Biochemist: The target is a bacteriocin immunity protein from Secundilactobacillus.

Target sequence: MYRKKVEAQQIRLLSMINDLLGQNLNPEERIILTTAKKRLERSAYLPSVVGNLRAELTPLAIKRALSKDVGHLYLMINNDEFSHKGFGGGLAFIFAGMFR

Starting binder: SDEEDEVFQLMILISVLLYKLKKASDENQDEILKEIARYAAEIFKKSSPSSKQVRKFWRVVSKEIANVRGGKDYKKIEKKFMKALEKELKKEQ

The predicted pose of the binder on its target:
Amino acid sequence: MYRKKVEAQQIRLLSMINDLLGQNLNPEERIILTTAKKRLERSAYLPSVVGNLRAELTPLAIKRALSKDVGHLYLMINNDEFSHKGFGGGLAFIFAGMFR
Amino acid sequence: SDEEDEVFQLMILISVLLYKLKKASDENQDEILKEIARYAAEIFKKSSPSSKQVRKFWRVVSKEIANVRGGKDYKKIEKKFMKALEKELKKEQ
């Protein structure tokens, strides 16, 4: 059960990254996501992949340079989406409610 | 819209600050909370949320603050953040 949850999260993260790579990203975002994709395809330790994504995307977040769709990924990795416990809330959910 | 995009970027910045709070000393905690409150006030100015949306935002942010600090003083942190947010909202008059 725990192993299946981690595998599901890994598959979901890889699917999200593949979808984002199909979009017109700025060069820095493309490099960061391509690196994460390769690590996931090599079955790298998921918390390490998430940690690297967070660390590499944070400078872009500070500069307000994240694209909207990559920004959603960033919010997901920051809101415990990839912990052992599911969370339905977080900043992305509040944002959606404010403009719907 | 340009306002929707600006609010989204401000929420991303709050997410950065919540992560910084995880490693912050007690001395730096208040400054980080002030920054989060400043961005939250700007979000409310741009999106004009309902009272229910404000309360939910406040609870989500306060819960994240309590989670990242590992604290059992959830109510103390909520009160501290609410005071900071109220102060920032008065500046926006």

Structural biologist: The structures and effects that follow all come from prediction, with no binding measured.

Biochemist: Is Y19→E + V60→A a predicted upgrade over the starting design?

Structural biologist: No, it's a downgrade, so the start stays. The binder's Y19, on helix 1, lies against target R54, and V60, on helix 3, covers target G90 and I94. The mutant has no reliable placement. Both substitutions remove nonpolar surface, which may outweigh any attraction between glutamate and R54.

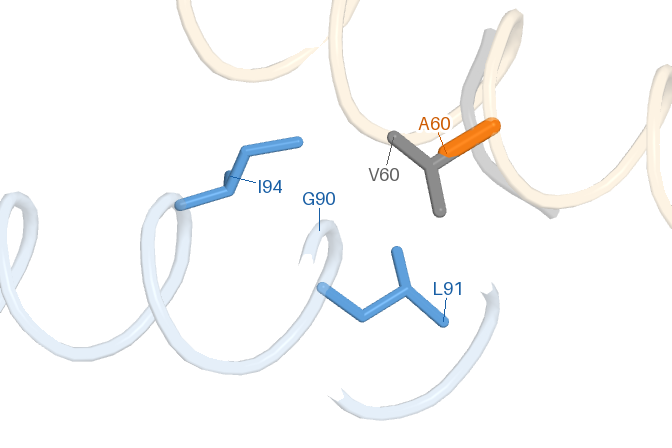
V60→A beside target G90, L91 and I94; close-ups show old side chains in gray, new ones in orange and target residues in blue. Each close-up shows one of several predicted models, with close polar atoms joined by dashes; only those that persist from model to model count as bonds in the text.

Biochemist: What is the expected binding consequence of E3→A + F8→Y?

Structural biologist: Decline. In helix 1, E3 only grazes target F99, whereas F8 nestles among target K68, G71, H72, L75 and F95. The mutant cannot be positioned with confidence. I suspect that site has trouble accommodating tyrosine's hydroxyl, though the two substitutions can't be separated.

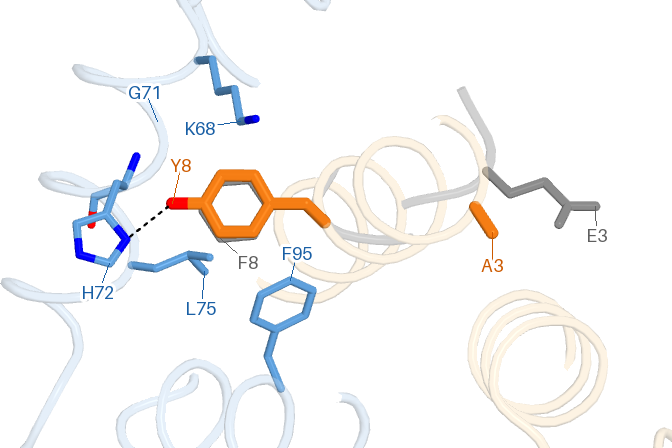
F8→Y and E3→A with target K68, G71, H72, L75 and F95.

Biochemist: Which way does predicted affinity move with M11→L + L17→Y?

Structural biologist: Upward, and this becomes the best design so far. Both sit in helix 1. M11 reaches target I94, F95 and M98, while leucine keeps only F95, and neither residue at 17 makes a lasting contact. Binder K22 gains a salt bridge to target D80, but other packing is lost, so the contacts don't readily explain the gain.

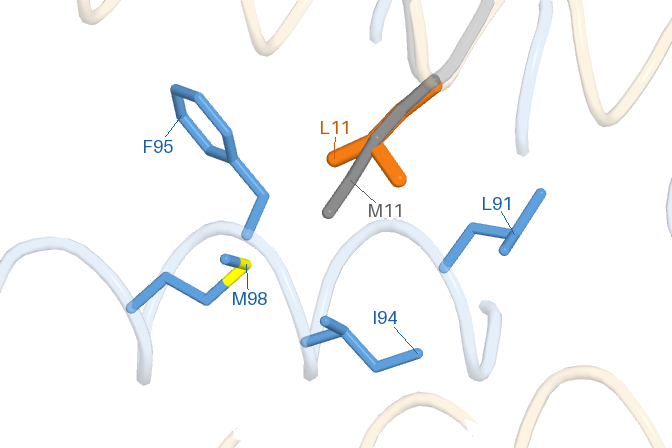
M11→L near target L91, I94, F95 and M98.

Biochemist: How is modelled binding affected by E4→V + F8→L?

Structural biologist: Negatively. Valine keeps E4's contacts with target F95 and F99, but leucine at 8 loses target G71 and L75. The binder's K22 salt bridge and Y19's hydrogen bond to target R54 also go. Leucine is hydrophobic, but probably fills this site less well than a flat ring.

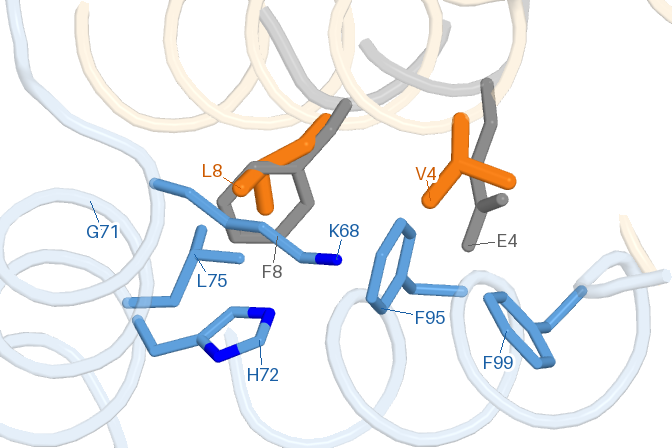
F8→L and E4→V with target K68, G71, H72, L75, F95 and F99.

Biochemist: Is V7→T + V16→A predicted to damage binding?

Structural biologist: No, it improves, and both substitutions carry forward. Threonine retains V7's contact with target F99. Alanine at 16, though smaller, touches target I62 as well as Y74. Binder Y17 now reaches I62, and Y19 reaches target A55 and T58, at the cost of contacts with target L66 and the hydrogen bond to R54. Less bulk at 16 may let helix 1 settle closer.

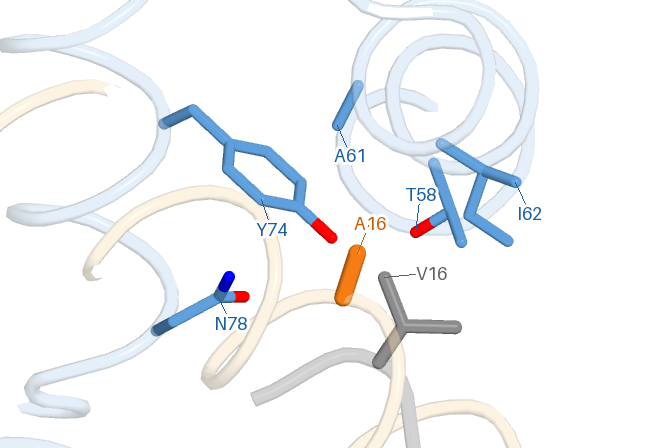
V16→A among target T58, A61, I62, Y74 and N78.

Biochemist: Would F8→N + Y19→K be expected to bind more weakly or more strongly than the best design so far?

Structural biologist: More weakly, most likely. Asparagine keeps only target L75 from F8's site. Lysine keeps target T58 but gives up Y19's contacts with R54, A55 and F87. Two broad rings are gone, and lysine brings a positive charge near the target's arginine, so either substitution could be costly.

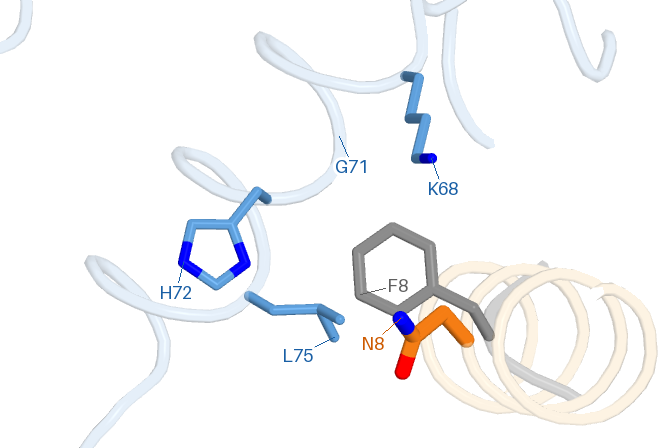
F8→N beside target K68, G71, H72 and L75.

Biochemist: Is L13→A + S47→Q + V60→K an upgrade in predicted binding?

Structural biologist: No, it's a downgrade. L13, on helix 1, rests against target I62 and R64, while alanine merely brushes A61. Glutamine at 47, on helix 2, still meets target F99. Lysine at 60 loses target L91 and puts a charge by a nonpolar patch. A new salt bridge from binder E42 to target R64 apparently can't offset the lost packing.

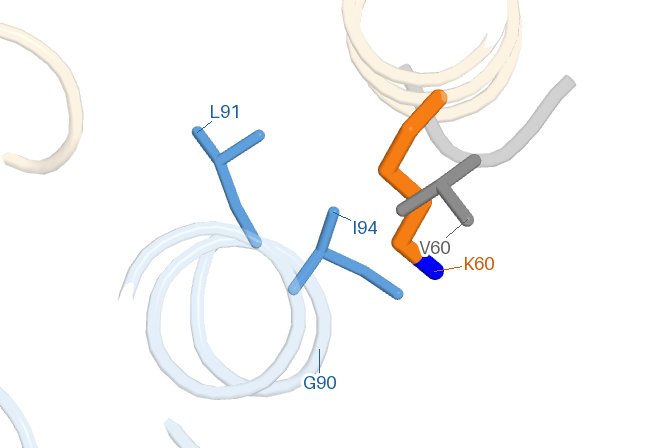
V60→K against target G90, L91 and I94.

Biochemist: Give me a verdict on the computed effect of L18→F + K20→L + I32→Y on binding.

Structural biologist: Improvement, making this the best design so far. In helix 1, phenylalanine at 18 leans on target L91, which leucine hardly reaches. Leucine at 20 keeps lysine's contact with target I62 and adds T58. Position 32, on helix 2, has no persistent contact either way. Better nonpolar coverage plausibly explains the gain, even though binder F57 loses target I94 and M98.

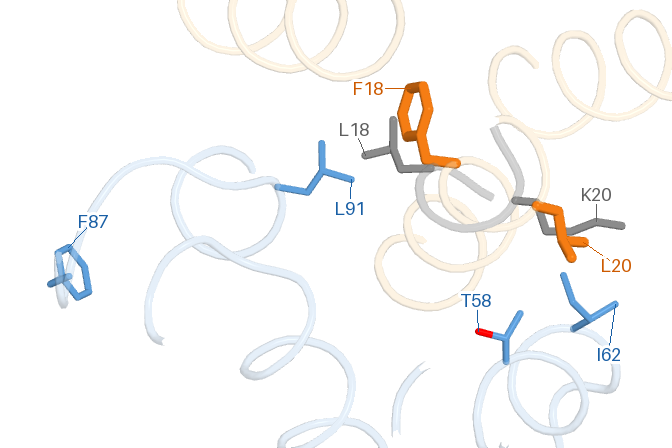
K20→L and L18→F with target T58, I62, F87 and L91.

Biochemist: Where does predicted affinity go with I12→S + L13→K + Q53→P?

Structural biologist: Sharply downward, with no dependable pose. Binder I12 normally fits among target A61, G71, Y74 and L75, and serine is small and polar for that job. Lysine at 13 would face the like charge of target R64. Proline can't reproduce the hydrogen bond from Q53, on helix 3, to the backbone of target G97. Any of these could contribute.

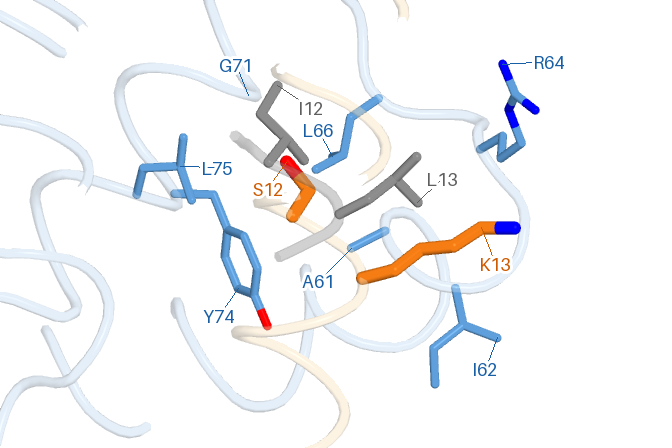
I12→S and L13→K with target A61, I62, R64, G71, Y74 and L75.

Biochemist: What do I14→L + A16→W do to modelled binding?

Structural biologist: They hurt it badly. Leucine loses I14's hold on target L91 and F95. Tryptophan meets target R54 and T58 instead of I62 and Y74, and the binder shifts. Y17 and Y19 lose the contacts that arrived with A16, suggesting the large ring pries helix 1 out of place.

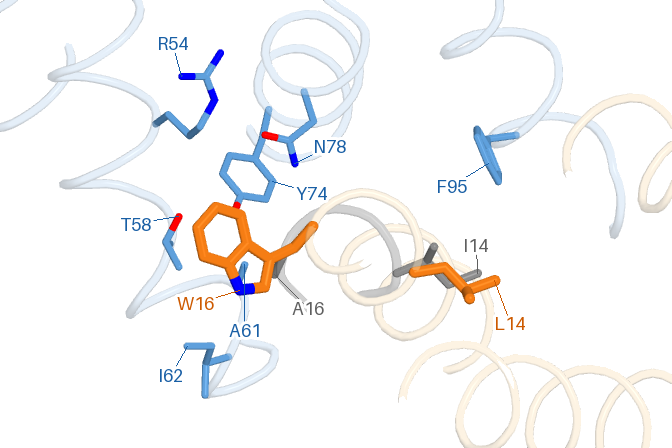
A16→W and I14→L with target R54, T58, I62, Y74 and F95.

Biochemist: Do the predictions show D5→V + Y19→H + L20→F damaging binding?

Structural biologist: Yes, it suffers severely, and the mutant's placement is uncertain. Valine can't form the salt bridge from D5, on helix 1, to target K68. Histidine offers less surface to target R54, A55 and T58, and phenylalanine may crowd target T58 and I62. I can't single out a cause.

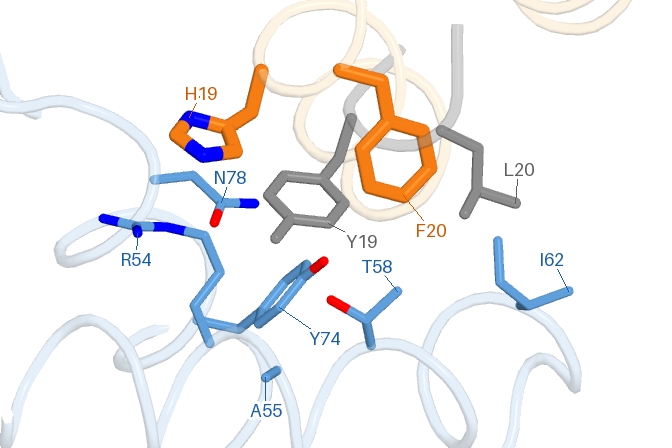
Y19→H and L20→F near target R54, A55, T58 and I62.

Biochemist: Should we expect T7→V + Y19→N to bind more weakly or more strongly than the best design so far?

Structural biologist: Probably neither; they're roughly equal, so neither substitution is kept. Valine touches target F99, as threonine does. Asparagine loses target A55 and T58 but stays against R54 and hydrogen-bonds to target Y74 and N78. Those bonds, along with new packing by binder L11, A40 and K46, may compensate for the missing ring.

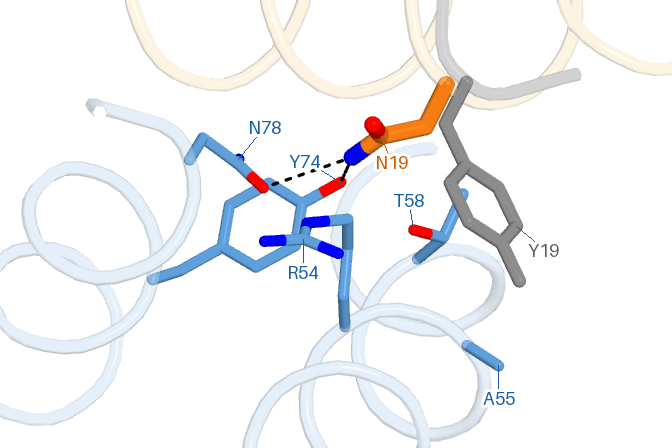
Y19→N with target R54, A55, T58, Y74 and N78.

Biochemist: Would A16→Y + Y19→F count as a predicted upgrade?

Structural biologist: No, it's a major downgrade. Tyrosine at 16 trades target I62 for T58, and phenylalanine at 19 trades target A55 and T58 for N78. The binder moves, pulling I12, I14 and Y17 off target A61, L91 and I62, respectively. As with tryptophan, crowding at 16 is my main suspect.

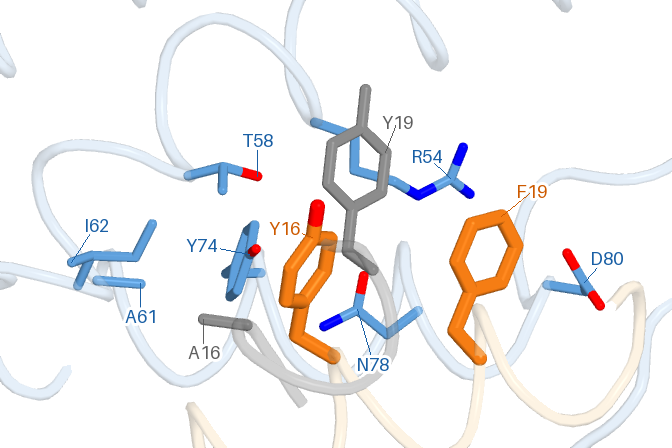
A16→Y and Y19→F among target R54, T58, I62, Y74 and N78.

Biochemist: A verdict on the expected effect of I14→S + A16→L + Y17→E on binding?

Structural biologist: Decline, and a steep one. No convincing pose emerges. Serine removes the hydrophobic side chain facing target L91 and F95, leucine adds bulk by target I62 and Y74, and glutamate replaces the ring against I62 with a charge. Each looks poorly matched to its surroundings.

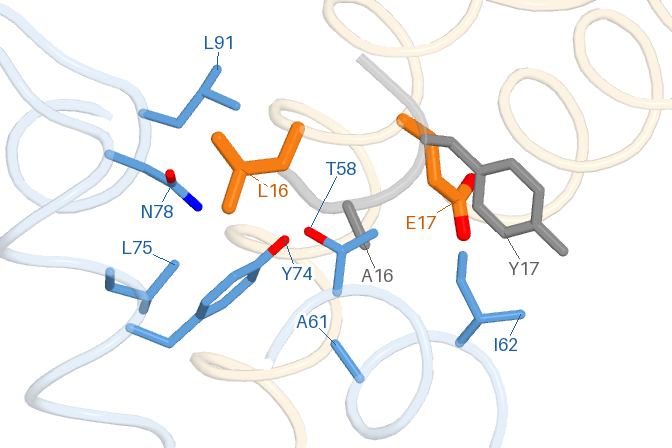
A16→L and Y17→E, overlaid on the earlier design's pose, with target T58, A61, I62 and Y74.

Biochemist: In which direction do Q53→N + K56→Y take computed affinity?

Structural biologist: Downward. Both are in helix 3. Asparagine, one carbon shorter than glutamine, loses the hydrogen bond to target G97 and the contact with M98. Tyrosine meets target I94 just as lysine does. Binder P49 and V60 also slip off target M98 and L91. Glutamine's reach seems to matter here.

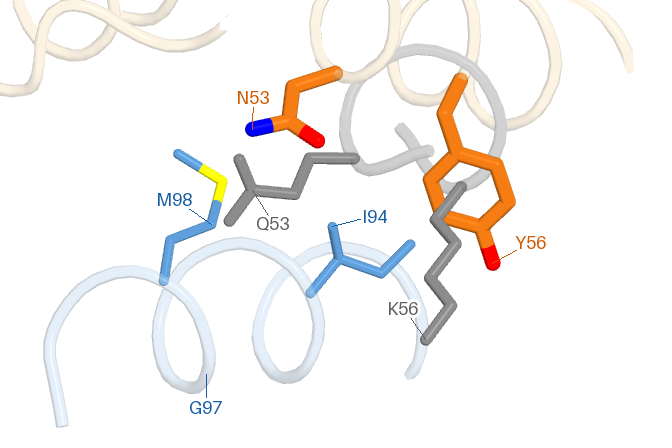
K56→Y and Q53→N beside target I94, G97 and M98.

Biochemist: How does modelled binding respond to I14→V + A16→M + K56→R?

Structural biologist: Very negatively. Valine keeps target F95 but loses L91, and arginine lets go of target I94. Methionine adds target T58 to alanine's contacts, yet binder I12, Y17 and Y19 lose target A61, I62 and A55, respectively. Even a flexible side chain at 16 may hold its neighbors away.

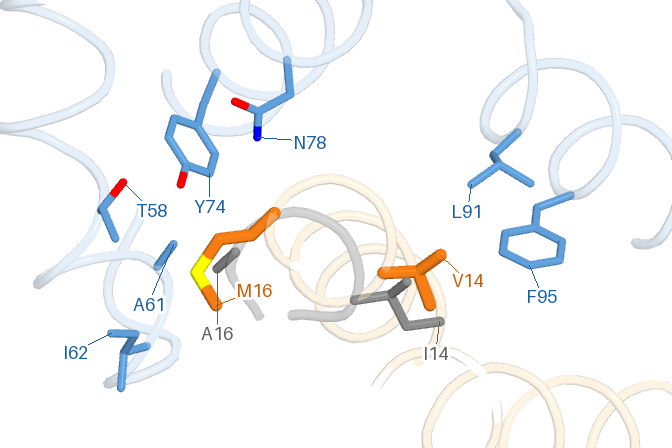
A16→M and I14→V with target T58, I62, Y74, L91 and F95.

Biochemist: Is L13→F + L20→I + F57→Y expected to harm binding?

Structural biologist: Yes, it suffers greatly. Positions 13 and 20 keep their target partners, but tyrosine at 57, on helix 3, leaves target F95 for I94, G97 and M98. The pose changes, and binder T7, I43 and P49 lose target F99, F95 and M98, respectively. Other contacts form, so the pattern doesn't reveal which substitution drives the drop.

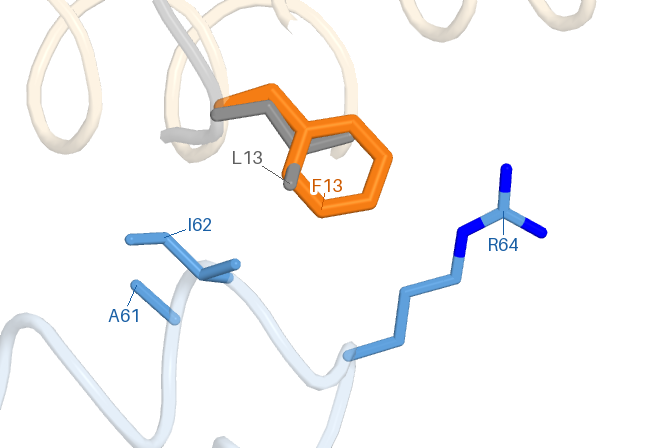
L13→F next to target A61, I62 and R64.

Biochemist: Is I12→T + Y17→F predicted to bind more weakly or more strongly than the best design so far?

Structural biologist: More weakly, most likely. Phenylalanine preserves Y17's contact with target I62. Threonine holds target G71 and L75 but loses A61 and Y74, and binder I14 loses target L91. As with serine, a smaller, polar residue at 12 probably leaves the site underfilled.

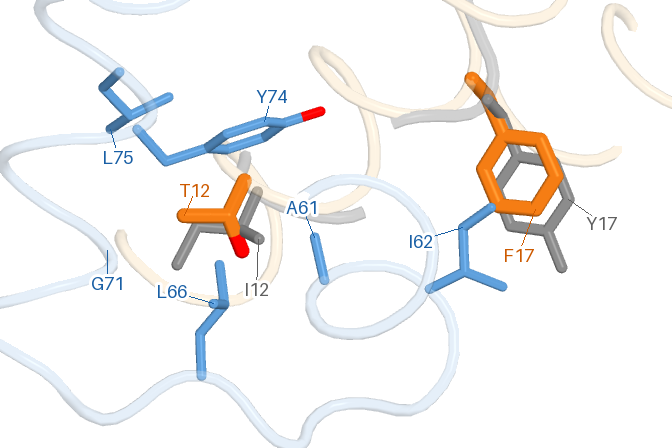
I12→T and Y17→F with target A61, I62, G71, Y74 and L75.

Biochemist: Which design comes out best overall?

Structural biologist: The one carrying V7→T + M11→L + V16→A + L17→Y + L18→F + K20→L + I32→Y. Its predicted binding is far better than the start's, and its interface is modelled with confidence.

Final binder: SDEEDETFQLLILISAYFYLLKKASDENQDEYLKEIARYAAEIFKKSSPSSKQVRKFWRVVSKEIANVRGGKDYKKIEKKFMKALEKELKKEQ

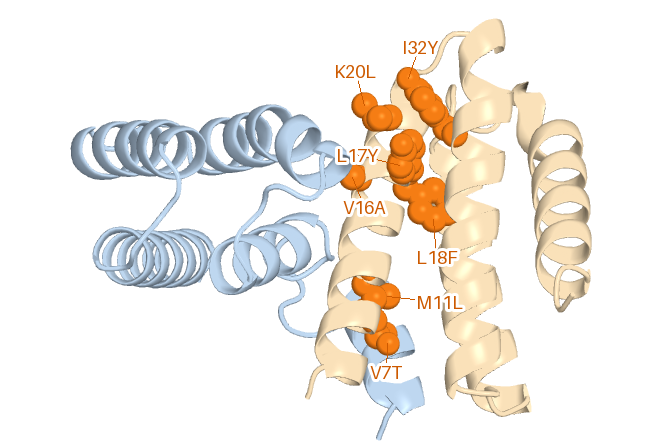
The final complex, with the target pale blue, the binder pale orange and side chains that differ from the start as orange spheres.

Biochemist: What does this target want from a binder?

Structural biologist: The predictions favor a largely hydrophobic face on helix 1, although substitutions always come in groups, so individual preferences are inferences. That means phenylalanine at 8 against target G71, H72 and L75, isoleucine at 12 between target A61 and Y74, and a small alanine at 16. Binder L13, Y17 and L20 surround target I62, while L11, I14 and F18 cover target L91 and F95. Position 19 suits tyrosine, though a hydrogen-bonding asparagine does about as well alongside V7.

On helix 3, they favor Q53 reaching the backbone of target G97, with F57 and V60 against the target's nonpolar stretch from G90 to F95. Binder D5, S15 and K63 supply polar links to target K68, N78 and D80, respectively.

They disfavor bulk at 16, replacing F8, small polar residues at 12 or 14, shortening Q53, and charges at 19 or 60.